# Designing a minibinder against a Rhodospirillales flagellar protein

An arginine stood out at the binding site of this flagellar protein from Rhodospirillales, a charged side chain among the proline, phenylalanine and leucine of a largely nonpolar helix. The binder set against it was a helical protein of 87 residues. All structures described here were computed models, and all binding outcomes were predicted from them rather than measured.

Target sequence: MALKLRLKPCERVVINGCVVQNENRRYTLTISNFAQIIRGSDILQEEDAVTPVRRAYFLIQSMLLDPEVAANGSGAVAAMMAQLYTAFARPDIQDRIARAMGHVGERDYYKALSALRPVMEYEGTLLAPPPAASPSATPSAPAASFQADGIGHHAGG

Starting binder: MTKEEVIEYVKKRAKELGYSDKILERALKNEELIEGLMRLSKRDPKEVSFEGYVDAKLEIKDEEEKSFSDKIKNNKILQLALKNYLN

In silico complex, binder last:
């Protein structure tokens, strides 16, 4: 199956361990058979791989970049992915994790990382502070308290 | 959960799983992650299991110490692809 890889001017991409930098124009490459590919913009730096989903992403990325890491790390990644599958309860997120696990088993790390990117975004929303116009507008005073105790005692406590 | 409740849970769970005090200290020093865990603990359990997520977090800290980080940090392909150089 062929992949069309559209490259921005000066964009870096890694193809089968080879770092390729596009020239100062937009070009499209057709990759006619399987290759381990990751765009520079999709590369996660180790310093940012500090949450469980990001860590799984980073290890799979490292397996993509280096066949020796792939040989030694597949078991650890599989265990980590299974744990993430049980940690997240939302069905569409679990489906993405399961698809990523399947892709890792097929050694298609490019597709595994692609499946995990929405999971990383979701993880970020779970960990992030609420926005200023909070969509969780119900975390007012009740969220800071077990209000059942305090409010229950207002009745003449 | 409060911050104190999250810290106490992480300490308890790390002991149950047999992690060293060193791993526990490193996990607890990252204030951004502790605050993230506080927020995650308040999420609907139908979105995410706080206990499962903490387990995943502790396991990763242990593995960061042992083997994969050194090989990955020294990977020349990664450095070349991420190039933050003056050109």
């Amino acid at each position: 199956m062929a992949l069309k890889l559209r490259l921005k001017p000066c964009e870096r991409v890694v193809i089968n361990g080879c770092v390729v930098q596009n020239e100062n124009r937009r070009y499209t490459l057709t990759i006619s058979n399987f290759a381990q590919i990751i765009r520079g913009s999709d590369i996660l730096q180790e310093e940012d791989a500090v949450t469980p989903v990001r860590r799984a992403y980073f290890l799979i990325q490292s397996m993509l970049l280096d066949p020796e890491v792939a040989a030694n790390g597949s078991g650890a990644v599989a265990a980590m992915m299974a744990q993430l599958y049980t940690a997240f309860a939302r069905p569409d997120i679990q489906d993405r994790i399961a698809r990523a696990m399947g892709h890792v088993g097929e050694r298609d790390y490019y597709k595994a990382l692609s499946a995990l990117r929405p999971v990383m975004e979701y993880e970020g929303t779970l960990l992030a502070p609420p926005p200023a116009a909070s969509p969780s507008a119900t975390p007012s005073a009740p969220a800071a308290s077990f209000q059942a105790d305090g409010i229950g005692h207002h009745a003449g406590g | 959960m409060t911050k104190e409740e999250v810290i106490e849970y992480v300490k308890k769970r790390a002991k149950e799983l047999g992690y060293s005090d060193k791993i526990l200290e490193r996990a607890l020093k990252n204030e951004e992650l502790i605050e993230g865990l506080m927020r995650l603990s308040k999420r609907d359990p139908k979105e995410v299991s706080f206990e499962g997520y903490v387990d995943a977090k502790l396991e990763i800290k242990d593995e960061e110490e042992k083997s994969f980080s050194d090989k990955i940090k020294n990977n020349k392909i990664l450095q070349l692809a991420l190039k933050n150089y003056l050109n």

Each step changed the reference, meaning the best design up to that point, and was compared with it. The starting binder was the first reference.

## 1. Leu82→Tyr

Leu82, in binder helix 5, rested against the target's Ile43 and Gln45. For the Leu82→Tyr variant, the predicted affinity held steady, and leucine was kept. The ring met the same partners in a shifted pose, while binder Leu80 left target Val19. The extra bulk apparently found nothing more to hold.

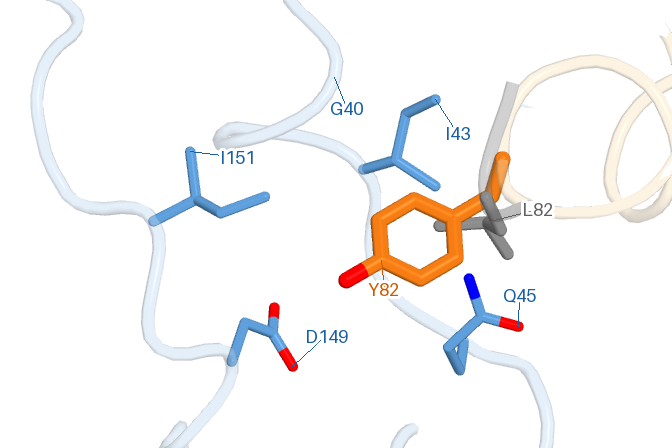
Leu82→Tyr, with the old side chain in gray, the new one in orange and target residues, including Gly40, Ile43 and Gln45, in blue. Here and below, any dashes link polar atoms that lie close in one sampled model; the text counts only contacts that most of the models share.

## 2. Glu64→Arg

Glu64, in binder helix 4, lay against the site's distinctive arginine, Arg55. Our model estimated that Glu64→Arg did not appreciably change binding, so the reference stood. Arg64 made no lasting target contact, but the pose moved and binder Phe68 reached target Val69, perhaps offsetting the loss.

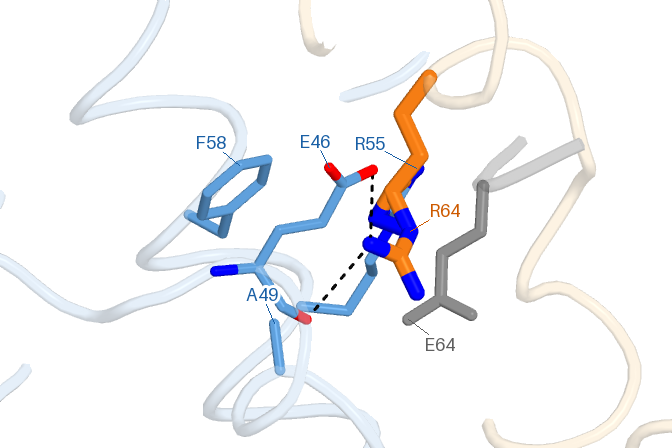
Glu64→Arg near target Glu46, Arg55 and Phe58, with the old binder overlaid on the new pose.

## 3. Leu78→Phe and Ala81→Glu

In binder helix 5, Leu78 touched target Leu65, and Ala81 grazed target Arg12, Val14, Val19 and Ile43. Relative to the reference, Leu78→Phe with Ala81→Glu gave a roughly equivalent predicted binder, and neither was retained. Phe78 stayed on Leu65, while Glu81 had no stable partner. The pose shifted, adding a salt bridge from binder Lys71 to target Glu68 but parting binder Leu80 from target Val19, so gains and losses may have cancelled.

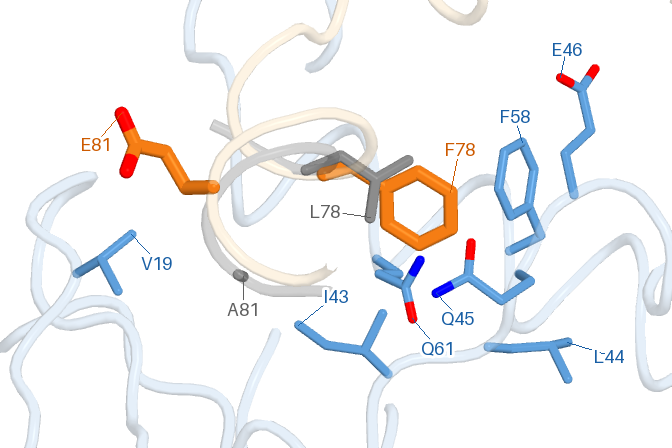
Leu78→Phe and Ala81→Glu, with target residues including Val19, Ile43, Phe58 and Gln61.

## 4. Arg43→Phe and Ala81→Ile

From a binder loop, Arg43 hydrogen-bonded to the backbone of target Thr125 and Leu126, while binder Ala81 only skimmed the surface around target Val14. Arg43→Phe with Ala81→Ile yielded a binder predicted to grip less firmly than the reference, and both were dropped. In a shifted pose, Ile81 reached target Val14 and Leu65, and Phe43 still touched Leu126. A phenyl ring cannot replace arginine's hydrogen bonds, a plausible cause, although neither change was tested alone.

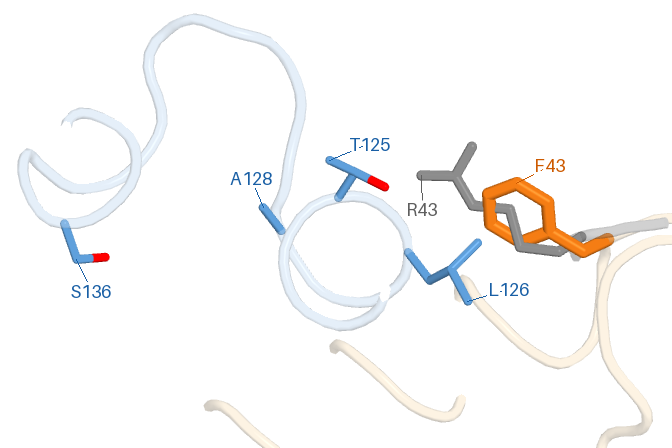
Arg43→Phe beside target Thr125, Leu126 and Ala128.

## 5. Ile60→Tyr

Ile60, in binder helix 4, sat against target Pro52, Arg55 and Met80. There was reason to expect that Ile60→Tyr made binding neither stronger nor weaker, and isoleucine stayed. Tyrosine kept Arg55 and Met80 but lost Pro52 as the pose adjusted, suggesting that this patch accommodated a ring without rewarding it.

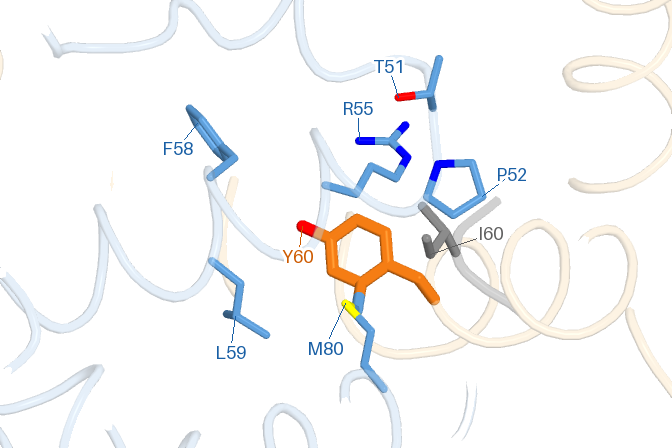
Ile60→Tyr among target residues including Pro52, Arg55 and Met80.

## 6. Ala56→Tyr and Ile77→Ala

Ala56, in binder helix 4, touched target Pro52, and Ile77, in helix 5, touched target Val14 and Gly17. For the variant with Ala56→Tyr and Ile77→Ala, the predicted affinity declined sharply, and the pair was discarded. The binder could not be placed reliably, leaving no new contacts to interpret. Crowding at position 56, lost nonpolar contact at 77, or both could have been responsible.

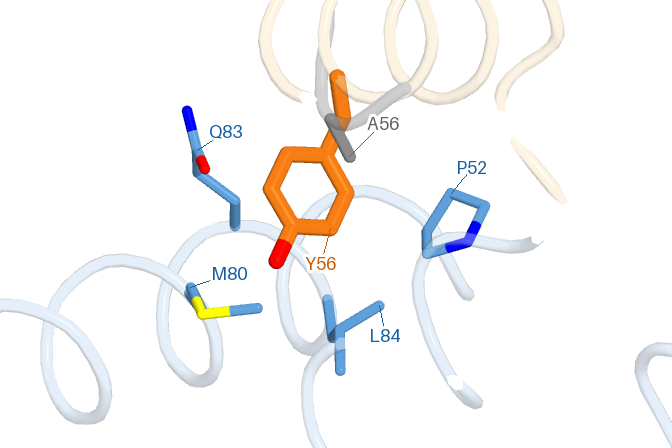
Ala56→Tyr with target Pro52, Met80, Gln83 and Leu84.

## 7. Arg39→Tyr

Arg39, in binder helix 3, hydrogen-bonded to the backbone of target Leu127 and lay along Ala128 and Pro129. Our model estimated that Arg39→Tyr boosted binding, and this variant became the reference. Tyrosine gave up the hydrogen bond and covered the target from Leu127 to Pro130. On so nonpolar a stretch, removing the arginine may have mattered at least as much as adding the ring.

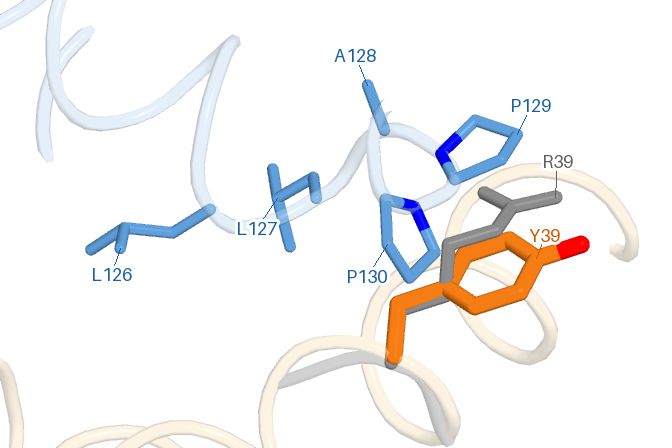
Arg39→Tyr along target residues Leu126 to Pro130.

## 8. Glu59→Lys

Glu59, in binder helix 4, leaned on target Gln83. Relative to the reference, Glu59→Lys made the design a far better predicted binder, and the change was carried forward. Lysine also touched only Gln83, but the pose shifted, bringing binder Ala56 against target Gln83 and Leu84, and binder Ile60 against Leu84. The charge reversal may have let helix 4 settle more closely, though the lysine's own contacts did not explain so large a gain.

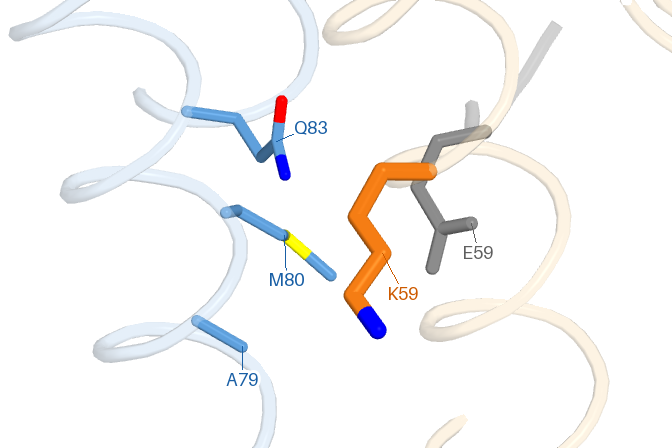
Glu59→Lys beside target Ala79, Met80 and Gln83.

## 9. Leu86→Arg

Leu86, in the binder's C-terminal tail, touched target Gly40. Leu86→Arg yielded a binder expected to grip about as firmly as the reference, and it was not adopted. Arginine found no consistent partner, while binder Ile77 picked up target Val14 and Gly17. The leucine's contact probably contributed little.

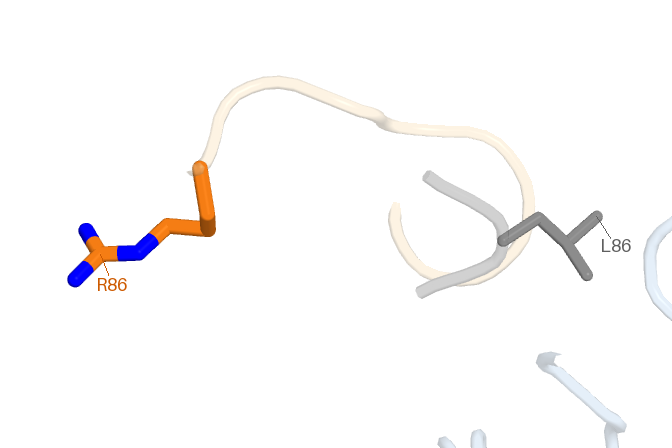
Leu86→Arg, with the old binder overlaid on the new pose and no target residue near enough to be drawn.

## 10. Tyr39→Thr

Binder Tyr39 spanned target Leu127 to Pro130. There was reason to expect that Tyr39→Thr left binding about as strong as before, and tyrosine remained. Threonine reached only Leu127, and binder Leu40 lost target Leu126. The ring's broad coverage thus seemed dispensable, consistent with step 7 having gained from the removal of arginine.

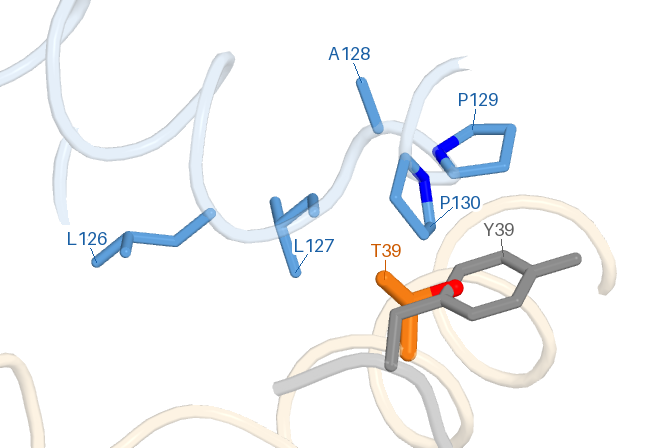
Tyr39→Thr next to target residues Leu126 to Pro130.

## 11. Lys46→Arg

Lys46, in a binder loop, made only glancing contact with target Ala89 and Arg90. For the Lys46→Arg variant, the computed affinity declined, so lysine was kept. Arginine was just as peripheral. Elsewhere, contacts were both gained and lost, with binder Ala56 leaving target Leu84, but none clearly accounted for the cost of so conservative a change.

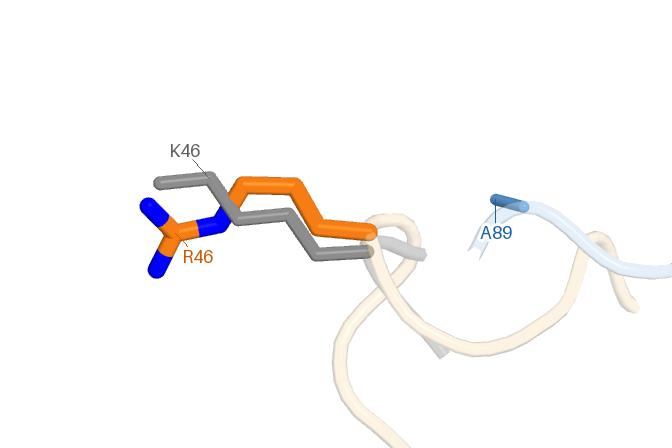
Lys46→Arg near target Ala89.

## 12. Asn75→Ser and Tyr85→Phe

Asn75, in the loop before binder helix 5, hydrogen-bonded to the backbone of target Ser62. Tyr85, within that helix, touched target Arg12 and Val19 and made a backbone hydrogen bond to Arg12. Our model estimated that Asn75→Ser with Tyr85→Phe boosted binding, and both entered the reference.

Ser75 hydrogen-bonded to target Asp66, and Phe85 nestled among target Arg12, Val14, Val19, Gly40 and Ile43. Shedding the hydroxyl may have suited that mostly nonpolar patch, and serine is a good donor to a carboxylate, but the two contributions could not be separated.

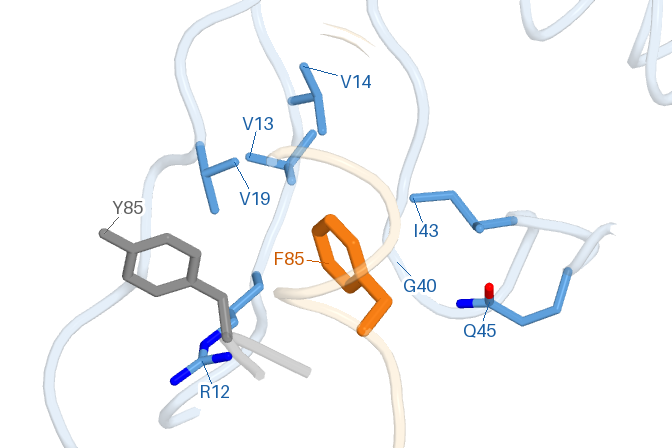
Tyr85→Phe near target Arg12, Val14, Val19 and Ile43, with the old binder overlaid on the new pose.

## 13. Leu33→Phe and Gly36→Ile

In binder helix 3, Leu33 fitted against target Thr51, Pro52 and Leu127, and Gly36 brushed target Leu126 and Leu127. Relative to the reference, Leu33→Phe with Gly36→Ile gave a far poorer predicted binder, and both were rejected. Phe33 held no stable contact, Ile36 scarcely reached Leu127, and binder Leu40 and Tyr53 lost target Leu126 and Leu127, respectively. The added bulk may have wedged helix 3 away from these leucines.

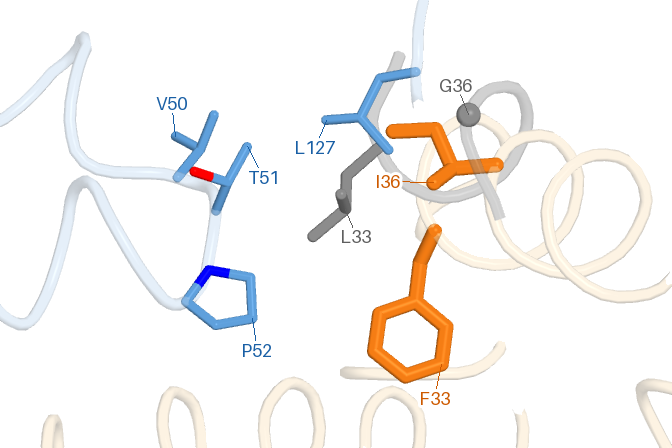
Leu33→Phe and Gly36→Ile with target Val50, Thr51, Pro52 and Leu127.

## 14. Tyr39→Glu

Binder Tyr39 still lay along target Leu127 to Pro130. Tyr39→Glu yielded a binder modelled to grip about as firmly as the reference, which stayed in place. Glutamate touched only Ala128 and Pro129. With aromatic, small polar and acidic residues faring alike, arginine's length or positive charge looked like the likelier liability here.

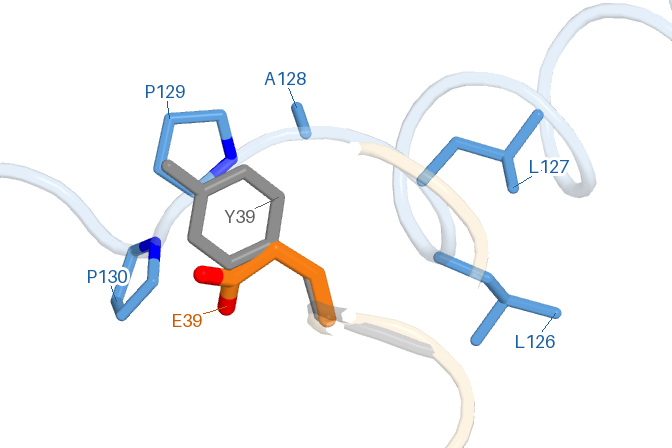
Tyr39→Glu beside target residues Leu126 to Pro130.

## 15. Phe85→Leu

Binder Phe85 contacted target Arg12, Val14, Val19, Gly40 and Ile43. There was reason to expect that Phe85→Leu made binding neither stronger nor weaker, and phenylalanine was retained. Leucine kept only Arg12 and Ile43, and binder Ala81 left target Leu65. A smaller nonpolar side chain apparently sufficed.

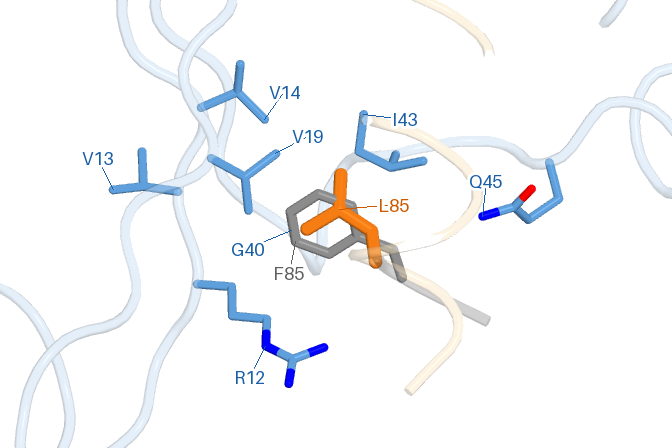
Phe85→Leu among target residues including Arg12, Val14, Val19 and Ile43.

## 16. Leu33→Tyr

Binder Leu33 bridged target Thr51, Pro52 and Leu127. For the Leu33→Tyr variant, the predicted affinity held steady, and leucine stayed. Tyrosine lost Leu127 but kept the others, while binder Lys57 gained a hydrogen bond to the backbone of target Val50. Tolerance of this ring pointed toward Gly36→Ile as the trouble in step 13, although that change was never isolated.

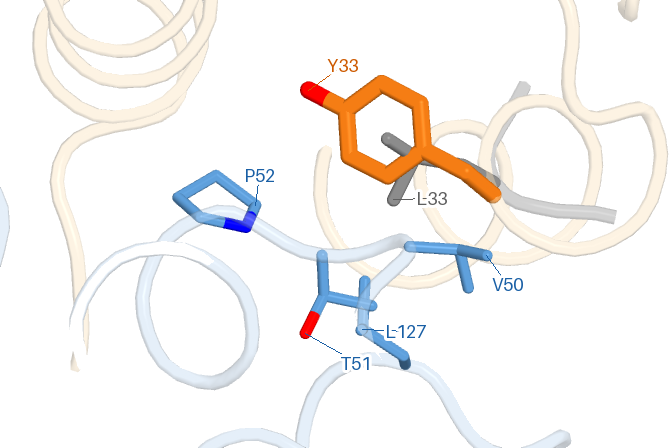
Leu33→Tyr with target Val50, Thr51, Pro52 and Leu127.

## 17. Leu86→Gln

In this reference, binder Leu86 rested on target Gln45. Our model estimated that Leu86→Gln left binding essentially unchanged, and it was not taken up. Glutamine merely grazed target Gln45 and Glu47, again suggesting that this tail position carried little weight.

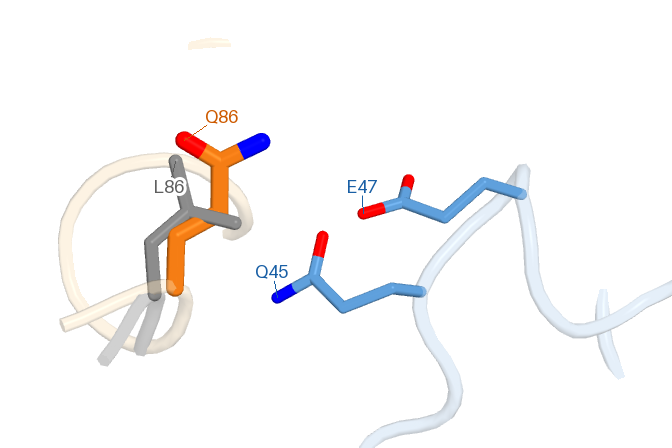
Leu86→Gln near target Gln45 and Glu47.

## The best design and what the predictions favored

The best design came from step 12 and carried Arg39→Tyr, Glu59→Lys, Asn75→Ser and Tyr85→Phe. It was predicted to bind far better than the start, with a confidently modelled interface.

Final binder: MTKEEVIEYVKKRAKELGYSDKILERALKNEELIEGLMYLSKRDPKEVSFEGYVDAKLKIKDEEEKSFSDKIKNSKILQLALKNFLN

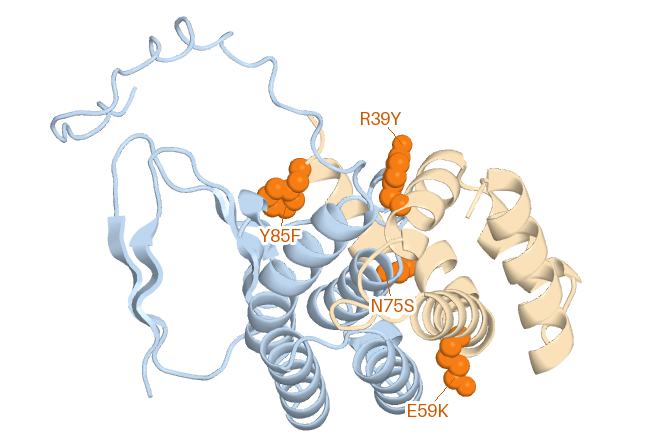
The whole final complex, with the target in pale blue, the binder in pale orange and side chains that differ from the start as orange spheres.

In the models, binder helix 4 carried much of the interface. Its Tyr53, Ala56, Ile60 and Phe68 covered nonpolar surface around target Pro52, Met80, Leu84 and Phe88, and its Glu64 formed a salt bridge with target Arg55, although an earlier charge reversal there was tolerated. Binder Leu33 and Leu40 covered target Leu127, while binder Arg43, Glu47 and Ser49 hydrogen-bonded to the target backbone.

On the binder, the predictions favored lysine over glutamate at 59 most strongly. They also favored replacing arginine at 39, where tyrosine, threonine and glutamate fared alike, and pairing serine at 75 with a nonpolar phenylalanine or leucine at 85. Tyrosine at 33, 60 or 82 offered nothing over the aliphatic residues, and position 86 was indifferent to the changes tried.

The predictions disfavored arginine at 46 and three paired changes: Arg43→Phe with Ala81→Ile and, more severely, Ala56→Tyr with Ile77→Ala and Leu33→Phe with Gly36→Ile. The cautious reading was to keep binder positions 36 and 56 small, a hydrogen-bond donor at 43, lysine at 46 and a sizeable nonpolar side chain at 77.